A nanobody against a DUF1902 domain-containing protein

The target is a DUF1902 domain-containing protein from Sphingomonadales, possibly one domain of a longer chain. Its site combines a strand and nearby loops with a helical face where hydrophobic residues lie among glutamates.

Target sequence: MKPEPILSVQVAVEWDDEAGVWVATSDDVPGLTAEHADFRALQGIVLELIPVLLVENDMLPDLHGQQQLPVHIAASALAKGKALVAA

Starting nanobody: QVQLQESGGGLVQAGGSLKLSCTASGLVDSISIIGWFRQIARKKREFVASITLRTGITNYLDSVKGRFIISRDDAKNTLYLQMNSLKPEDTAVYYCAAFVFDGGDYRGPIKIYWGQGTQVTVSS

Structure prediction before any mutation:
Amino acid sequence: MKPEPILSVQVAVEWDDEAGVWVATSDDVPGLTAEHADFRALQGIVLELIPVLLVENDMLPDLHGQQQLPVHIAASALAKGKALVAA
Amino acid sequence: QVQLQESGGGLVQAGGSLKLSCTASGLVDSISIIGWFRQIARKKREFVASITLRTGITNYLDSVKGRFIISRDDAKNTLYLQMNSLKPEDTAVYYCAAFVFDGGDYRGPIKIYWGQGTQVTVSS
């Protein structure tokens, strides 16, 4: 069965508390893994990686003269902390 | 410029184990992410596992999670893939891949360097 063409790339970003970085992955772009402490910098890294990985994996869709591929980046974080409670 | 040389492939029975090695040379300090891809005959190359070199964050193809373990020895510039509980569908040529940013540390244009591949054959 032939995979459906990619209409846009979905990127999941999660905060890794131990490493102190945001981590980007995508089921649409096999091998996409990137990290950065600054979310804005990570967005730039992801946008650079996607076309390179799609080309290397022979997954780049027919863009019919378009030079851009939509990318949706969604981020989440779990943070745990302790509040000081005065005695 | 980065050169990668894989080794450790071979023939193994289903349920068995292999450990792949990938030795990096050249401008190895420029590598930000290193990992493994595989080419199954007549199929597109697929991602298997990767590790970020600054923080050691790993990523795995879902079908290999819990069976494959990526690791590295920084002193030897060598990447490993421990493959356990091997299945016939894991049969492929395994490639080491290094993601290099021209400015280092995720800055500047990216290039991917590939090794020549090592064959893994899992018999049923």
């Amino acid at each position: 069965m032939k995979p459906e063409p990619i209409l846009s790339v979905q990127v999941a970003v999660e905060w890794d508390d131990e490493a102190g970085v945001w981590v980007a992955t995508s089921d649409d772009v096999p091998g996409l893994t990137a990290e950065h402490a600054d979310f804005r910098a990570l967005q730039g890294i992801v946008l650079e990686l996607i076309p390179v990985l799609l080309v290397e994996n022979d997954m780049l869709p027919d863009l019919h003269g378009q030079q851009q591929l939509p990318v949706h980046i969604a981020a989440s974080a779990l943070a745990k902390g302790k509040a000081l409670v005065a005695a | 410029q980065v050169q990668l040389q894989e080794s450790g492939g071979g023939l193994v029975q289903a349920g068995g184990s292999l450990k792949l090695s990938c030795t990096a040379s050249g401008l190895v300090d420029s590598i930000s992410i290193i990992g493994w891809f595989r080419q199954i005959a007549r199929k597109k190359r697929e991602f298997v596992a990767s590790i970020t070199l600054r923080t050691g964050i790993t990523n795995y193809l879902d079908s290999v999670k819990g069976r494959f373990i990526i690791s590295r020895d920084d002193a030897k510039n060598t990447l490993y893939l421990q493959m356990n509980s091997l299945k016939p569908e894991d049969t492929a040529v395994y490639y080491c891949a290094a993601f290099v940013f021209d400015g280092g540390d995720y800055r500047g244009p990216i290039k991917i360097y590939w090794g020549q591949g090592t064959q893994v054959t899992v018999s049923s």

Every structure and outcome here is a computed prediction, not a laboratory measurement. Numbering runs sequentially along each chain, not by an antibody scheme, and residues belong to the binder unless labelled as the target's.

Initially, the binding loop CDR2 lies against target Thr33 and Glu35, while CDR3 covers target Ile45, Leu49, Val52 and Leu53. Each mutant is compared with the reference, the best design so far, beginning with this one.

As a result of Thr55 to Trp and Ile112 to Ala, predicted affinity decreases. Thr55 in CDR2 hydrogen-bonds to target Glu35, and Ile112 in CDR3 rests on target Val52 and Glu56. The mutant cannot be placed reliably, perhaps because tryptophan crowds a polar spot or alanine leaves a gap.

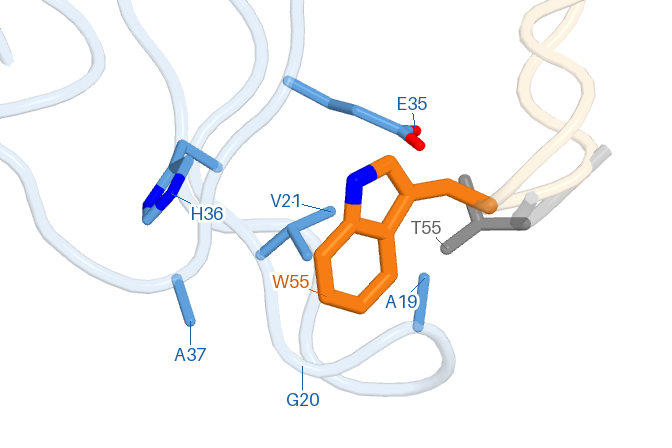
Thr55 to Trp overlaid on the reference pose near target Ala19 and Glu35, with the old side chain gray, the new orange and target residues blue. The close-ups each come from a single predicted structure, whose polar contacts are dashed; the description keeps to bonds found in a majority of the models.

The thing to know about Asn59 to Arg with Ile110 to Leu is that it weakens the modelled interaction. Asn59 hydrogen-bonds to target Thr33, and Ile110 lies against target Leu49 and Val52. Arginine is much longer and leucine branches differently, but without a dependable pose neither can be blamed.

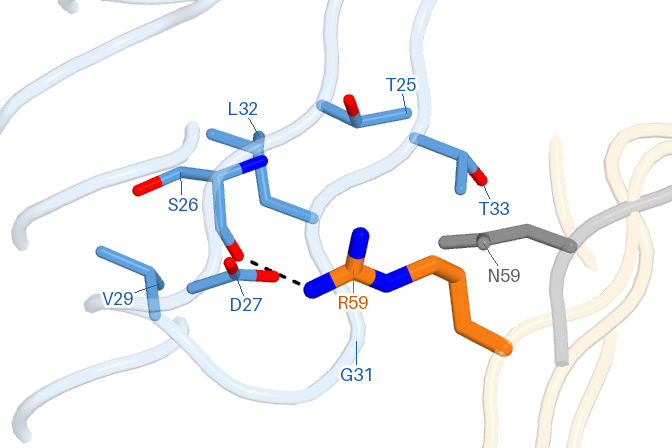
Asn59 to Arg near target Gly31, Leu32 and Thr33.

Thr52 to Leu with Ile110 to Val is a large predicted improvement and becomes the reference. Leu52 gives up threonine's hydrogen bond to target Glu35 but spreads across target Thr33, Ala34 and Glu35. Val110 keeps the helix contacts and adds packing and a backbone hydrogen bond at target Glu48, while Tyr106 gains a hydrogen bond to target Glu35. Broader strand coverage and a closer approach to the helix may both contribute.

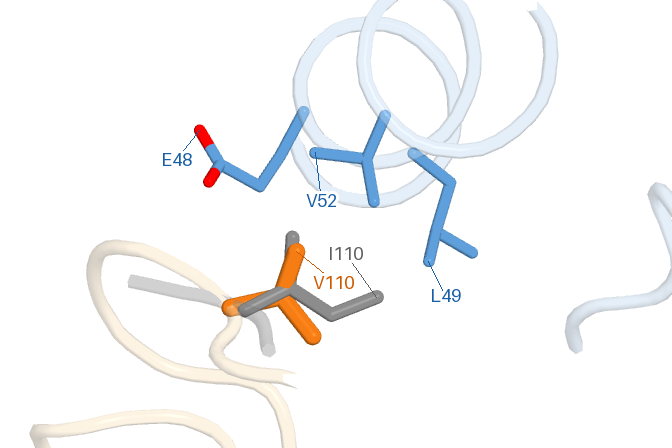
Ile110 to Val beside target Glu48, Leu49 and Val52.

With Arg54 to Ala, Tyr106 to Ile, Gly108 to Asn and Ile112 to Leu, the binder is expected to bind far less readily. No trustworthy pose emerges. The edits remove both the Arg54 salt bridge and the Tyr106 hydroxyl that engage target Glu35, plausibly leaving that carboxylate short of partners.

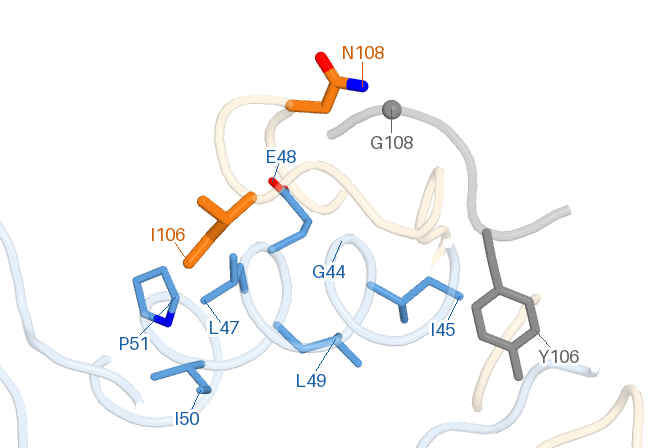
Tyr106 to Ile and Gly108 to Asn overlaid on the reference pose near target Ile45, Glu48 and Leu49.

Note that Ser50 to Asn, Leu52 to Met, Tyr106 to Arg and Val110 to Ser are expected to weaken the complex greatly. The placement is uncertain. Leu52, Tyr106 and Val110 all provide packing in the reference, and serine seems a poor replacement against hydrophobic target Leu49 and Val52.

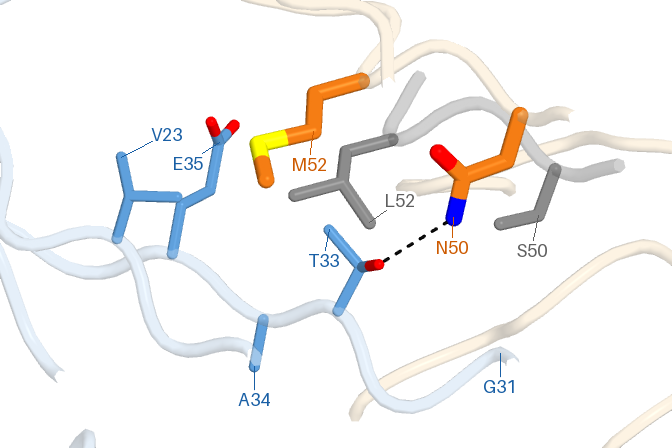
Leu52 to Met and Ser50 to Asn near target Gly31, Thr33 and Glu35.

After Ser50 to Thr, Arg54 to Tyr, Phe99 to Asn and Tyr106 to Phe, predicted affinity falls sharply. Again there is no reliable pose. Target Glu35 loses a charged partner and a hydroxyl, while the ring covering target Leu49 and Leu53 becomes a small amide; either could be costly.

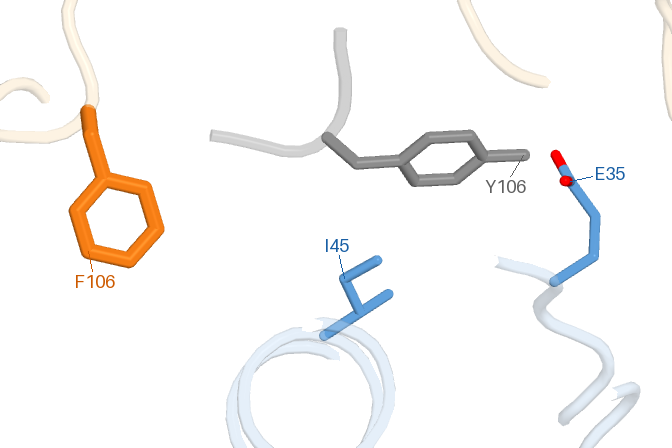
Tyr106 to Phe overlaid on the reference pose beside target Glu35 and Ile45.

Thr55 to Ser with Asn59 to Gly strengthens the modelled interaction, making this the reference. Where Thr55 only packed against target Glu35 in the outgoing reference, Ser55 makes side-chain and backbone hydrogen bonds. Arg54 trades its salt bridge there for a backbone hydrogen bond, and Gly59 lets go of target Thr33. Dropping threonine's methyl may let the loop settle closer.

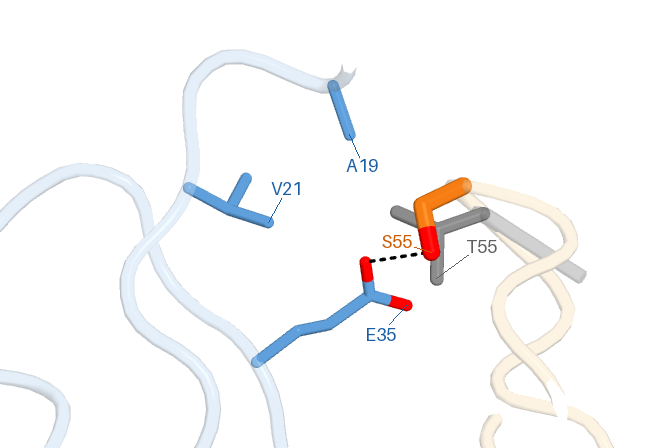
Thr55 to Ser beside target Ala19, Val21 and Glu35.

Leu53 to Ile with Gly108 to Ala brings a large predicted impairment. Ile53 gains a backbone hydrogen bond to target Glu35, and position 108 still only grazes target Glu48. Elsewhere contacts come and go, with framework Phe37 and Lys44 releasing target Asn57 and Asp58. These exchanges do not explain so large a drop.

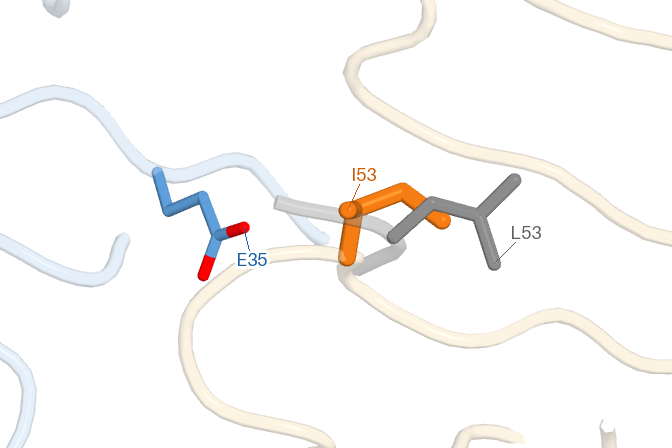
Leu53 to Ile beside target Glu35.

Carrying Ser50 to Asp and Ile112 to Leu, the binder is expected to bind less readily. Asp50 hydrogen-bonds to target Thr33, which serine hardly reached. However, Leu112 lacks isoleucine's contact with target Leu53, Ile33 leaves target Thr33, and Arg54 loses its bond to target Glu35. The new bond apparently cannot compensate.

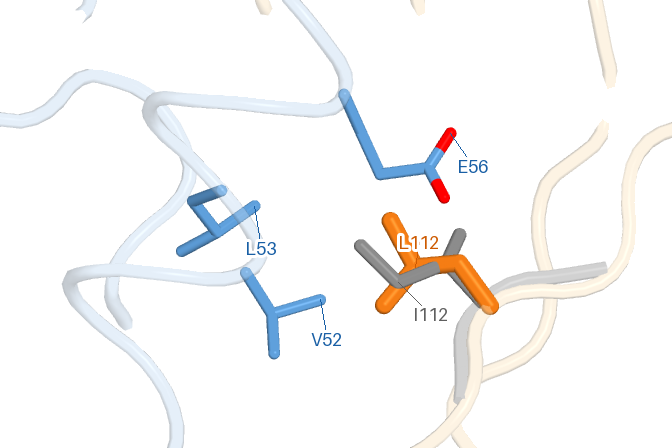
Ile112 to Leu beside target Val52, Leu53 and Glu56.

Together, Ile33 to Phe, Leu52 to Val, Phe101 to Pro and Val110 to Ile are expected to weaken the complex severely. The mutant finds no convincing pose. Valine shortens the side chain covering the strand, and proline removes the ring on target Ile45 and Leu49, so both surfaces may suffer.

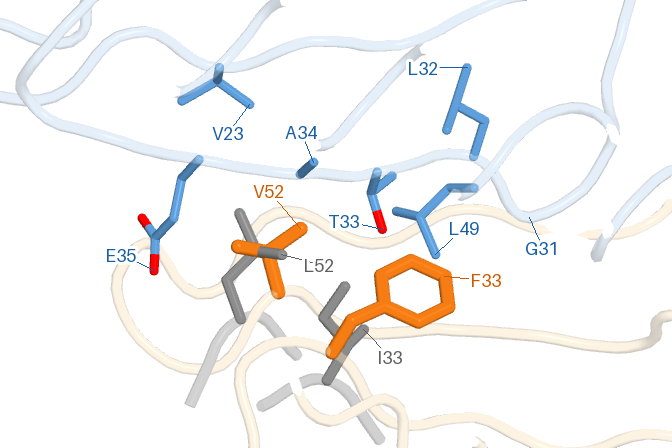
Leu52 to Val and Ile33 to Phe near target Thr33, Ala34, Glu35 and Leu49.

As a result of Ile57 to Lys and Gly59 to Asn, computed affinity decreases. Ile57 rests on target Asp16, but lysine only brushes it and target Val23, forming no salt bridge. Asn59 scarcely reaches target Thr33, and Ile112 loses target Leu53. Looser packing may be the cost.

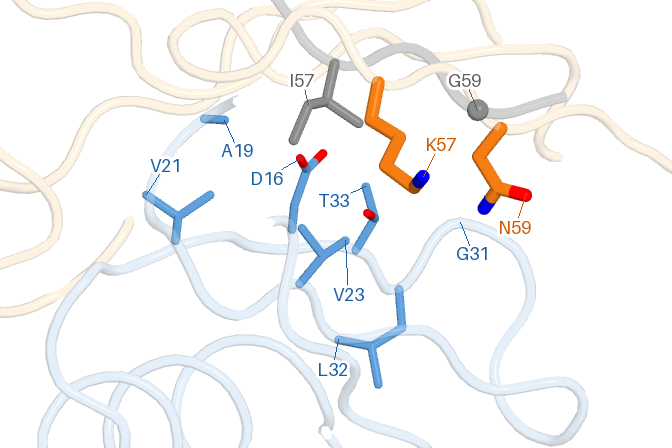
Ile57 to Lys and Gly59 to Asn near target Asp16, Val23 and Thr33.

The thing to know about Leu52 to Val, Ile57 to Ser, Gly108 to Lys and Val110 to Ile is that they greatly weaken the predicted interaction. The pose is unresolved. Leu52 on the strand and Val110 on the helix arrived together with a large gain, and replacing both may undo that fit.

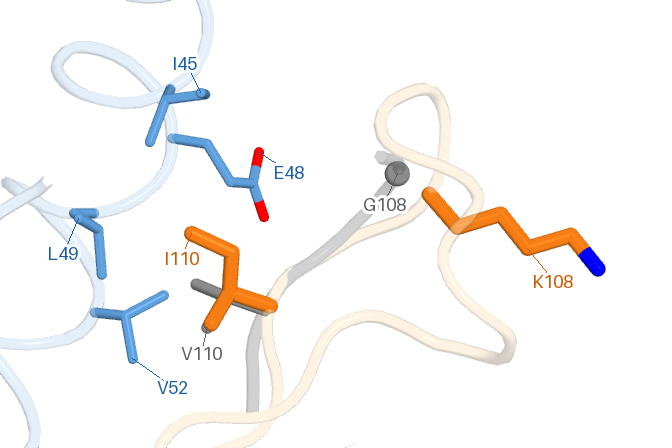
Val110 to Ile and Gly108 to Lys overlaid on the reference pose near target Glu48, Leu49 and Val52.

Ser50 to Ala with Arg54 to Glu is a large predicted impairment. Ser50 only skims target Thr33, whereas Arg54 makes a backbone hydrogen bond with target Glu35. Placing another negative charge there probably causes repulsion, though no reliable pose is available to show it.

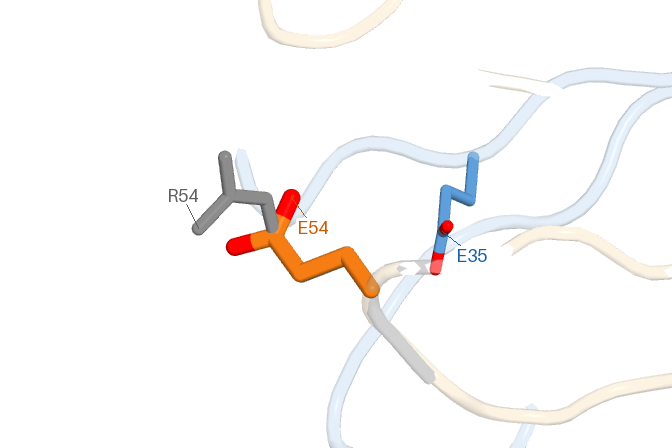
Arg54 to Glu overlaid on the reference pose beside target Glu35.

With Ser55 to Ala and Ile57 to Leu, the modelled binder engages far less readily. Ala55 loses serine's hydrogen bonds to target Glu35, and position 57 moves from target Asp16 to target His36, Ala41 and Ile45. This suggests that the loop slides without its hydroxyl anchor, although leucine could also drive the move.

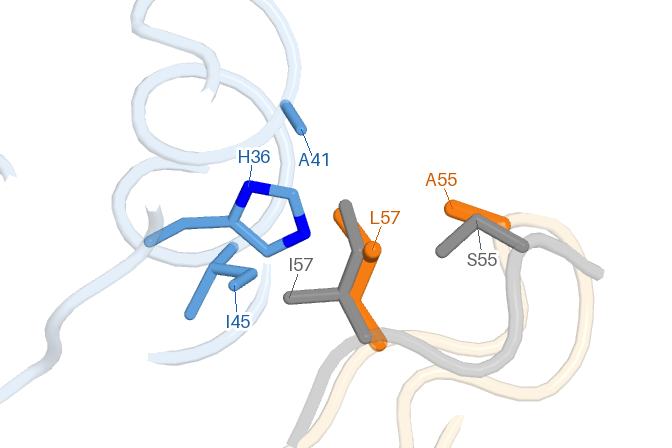
Ile57 to Leu and Ser55 to Ala, with the old binder overlaid on the new pose, near target His36, Ala41 and Ile45.

Note that Leu53 to Gln, Phe99 to His, Tyr106 to Pro and Gly108 to Leu are expected to weaken the complex greatly. The binder repositions: His99 meets target Ile45 and Leu49 instead of Leu49 and Leu53, and Pro106 abandons target Glu35 for target Asp38 and Ala41. Leu108 makes no lasting contact, and framework contacts with target Glu56 to Asp58 break. Gln53's new backbone bond to target Glu35 seems too little in return.

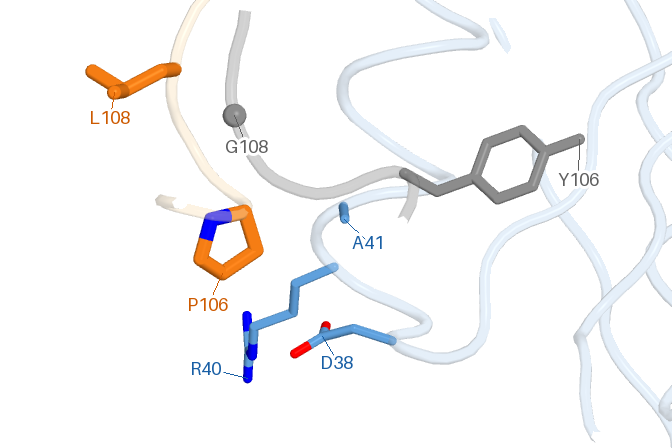
Tyr106 to Pro and Gly108 to Leu, with the old binder overlaid on the new pose, near target Asp38, Arg40 and Ala41.

Following Leu53 to Ile, Ile57 to Lys, Gly59 to Asn and Pro109 to Val, predicted affinity increases, and this mutant becomes the reference. Ile53 adds a backbone hydrogen bond to target Glu35, Lys57 packs against target Val23, and Asn59 against target Thr33. Framework Arg45 gains a salt bridge to target Glu56 and a backbone bond to target Asp58, though some neighboring contacts lapse. Val109 has no steady contact, so any effect of removing proline is probably on loop shape. The other three edits all appeared in losing mutants, which shows how much context matters.

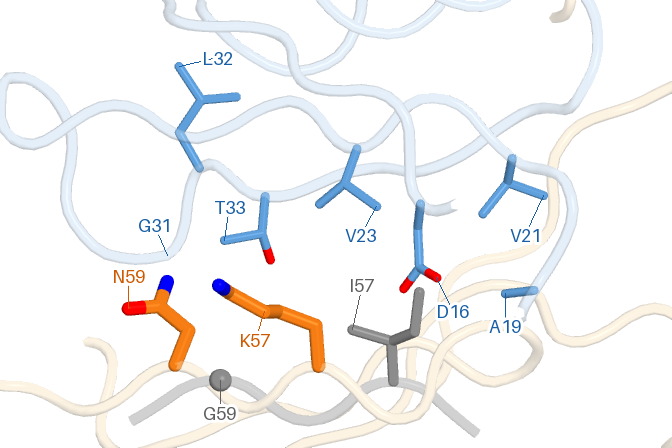
Ile57 to Lys and Gly59 to Asn near target Asp16, Val23 and Thr33.

Ile33 to Phe with Tyr106 to Arg weakens the modelled interaction. Position 33, in CDR1, switches from target Ala34 to target Leu49, and Asn59 loses target Thr33. Tyr106 now lies against target Arg40 and Ala41, but Arg106 holds nothing steadily, possibly because like charges repel.

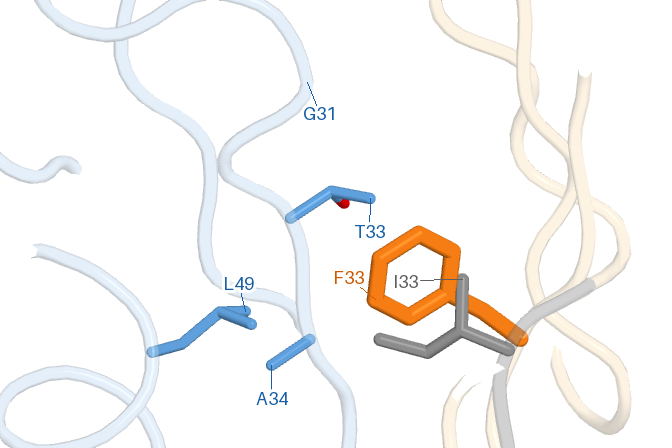
Ile33 to Phe near target Thr33, Ala34 and Leu49.

Ser32 to Ile, Leu52 to Tyr, Ile53 to Pro and Asn59 to His amount to a large predicted impairment, with no dependable pose. Tyrosine may be too bulky for Leu52's place on the strand, and proline lacks the amide hydrogen that Ile53 may donate to target Glu35.

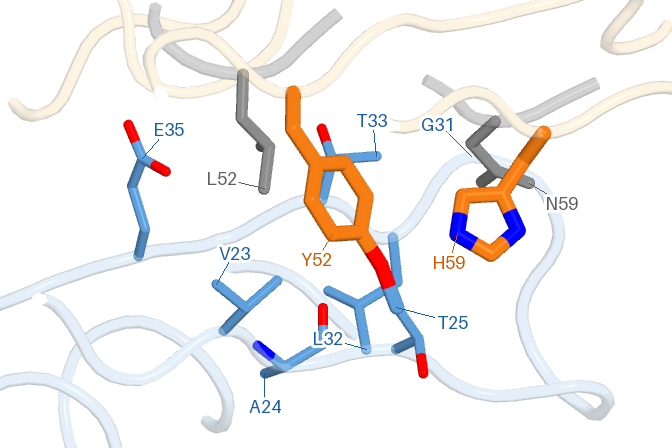
Leu52 to Tyr and Asn59 to His near target Val23, Thr33 and Glu35.

The best design overall carries Thr52 to Leu, Leu53 to Ile, Thr55 to Ser, Ile57 to Lys, Pro109 to Val and Ile110 to Val, with Asn59 restored. It is predicted to bind far better than the start, with a confidently modelled interface.

Final sequence: QVQLQESGGGLVQAGGSLKLSCTASGLVDSISIIGWFRQIARKKREFVASILIRSGKTNYLDSVKGRFIISRDDAKNTLYLQMNSLKPEDTAVYYCAAFVFDGGDYRGVVKIYWGQGTQVTVSS

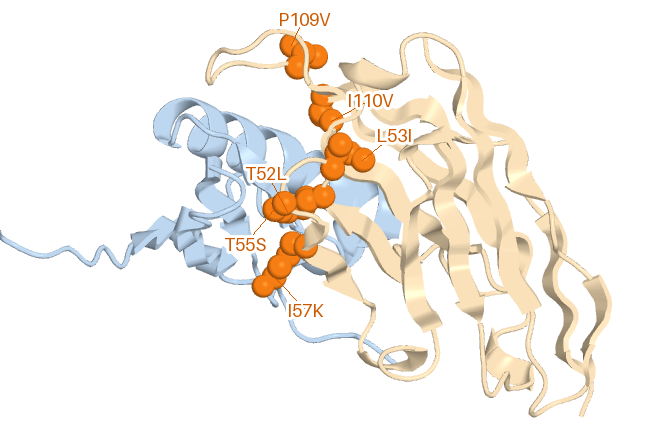
The final complex, with the target pale blue, the binder pale orange and side chains that differ from the start as orange spheres.

Because edits always came in groups, what the predictions favor is a pattern more than any single substitution. Along the target strand, they favor leucine at 52 covering Thr33 to Glu35, then a loop at 53 to 55 that hydrogen-bonds to target Glu35, with arginine at 54 and a small hydroxyl side chain at 55. On the target helix, they favor aromatic Phe99 and Phe101 over Ile45, Leu49 and Leu53, Tyr106 near Arg40 and Ala41, and branched hydrophobic Val110 and Ile112 on Val52. The framework contributes too, with Phe47 on target Pro30 and Gly31, and Phe37, Trp114 and positively charged Arg45 at target Glu56.

The predictions argue against negative charge beside target Glu35, large rings or proline at 52, 53 and 55, and polar replacements for the side chains covering the helix. Every mutant that replaced Ser50, Tyr106 or Gly108 also fared worse, so keeping them is the cautious choice.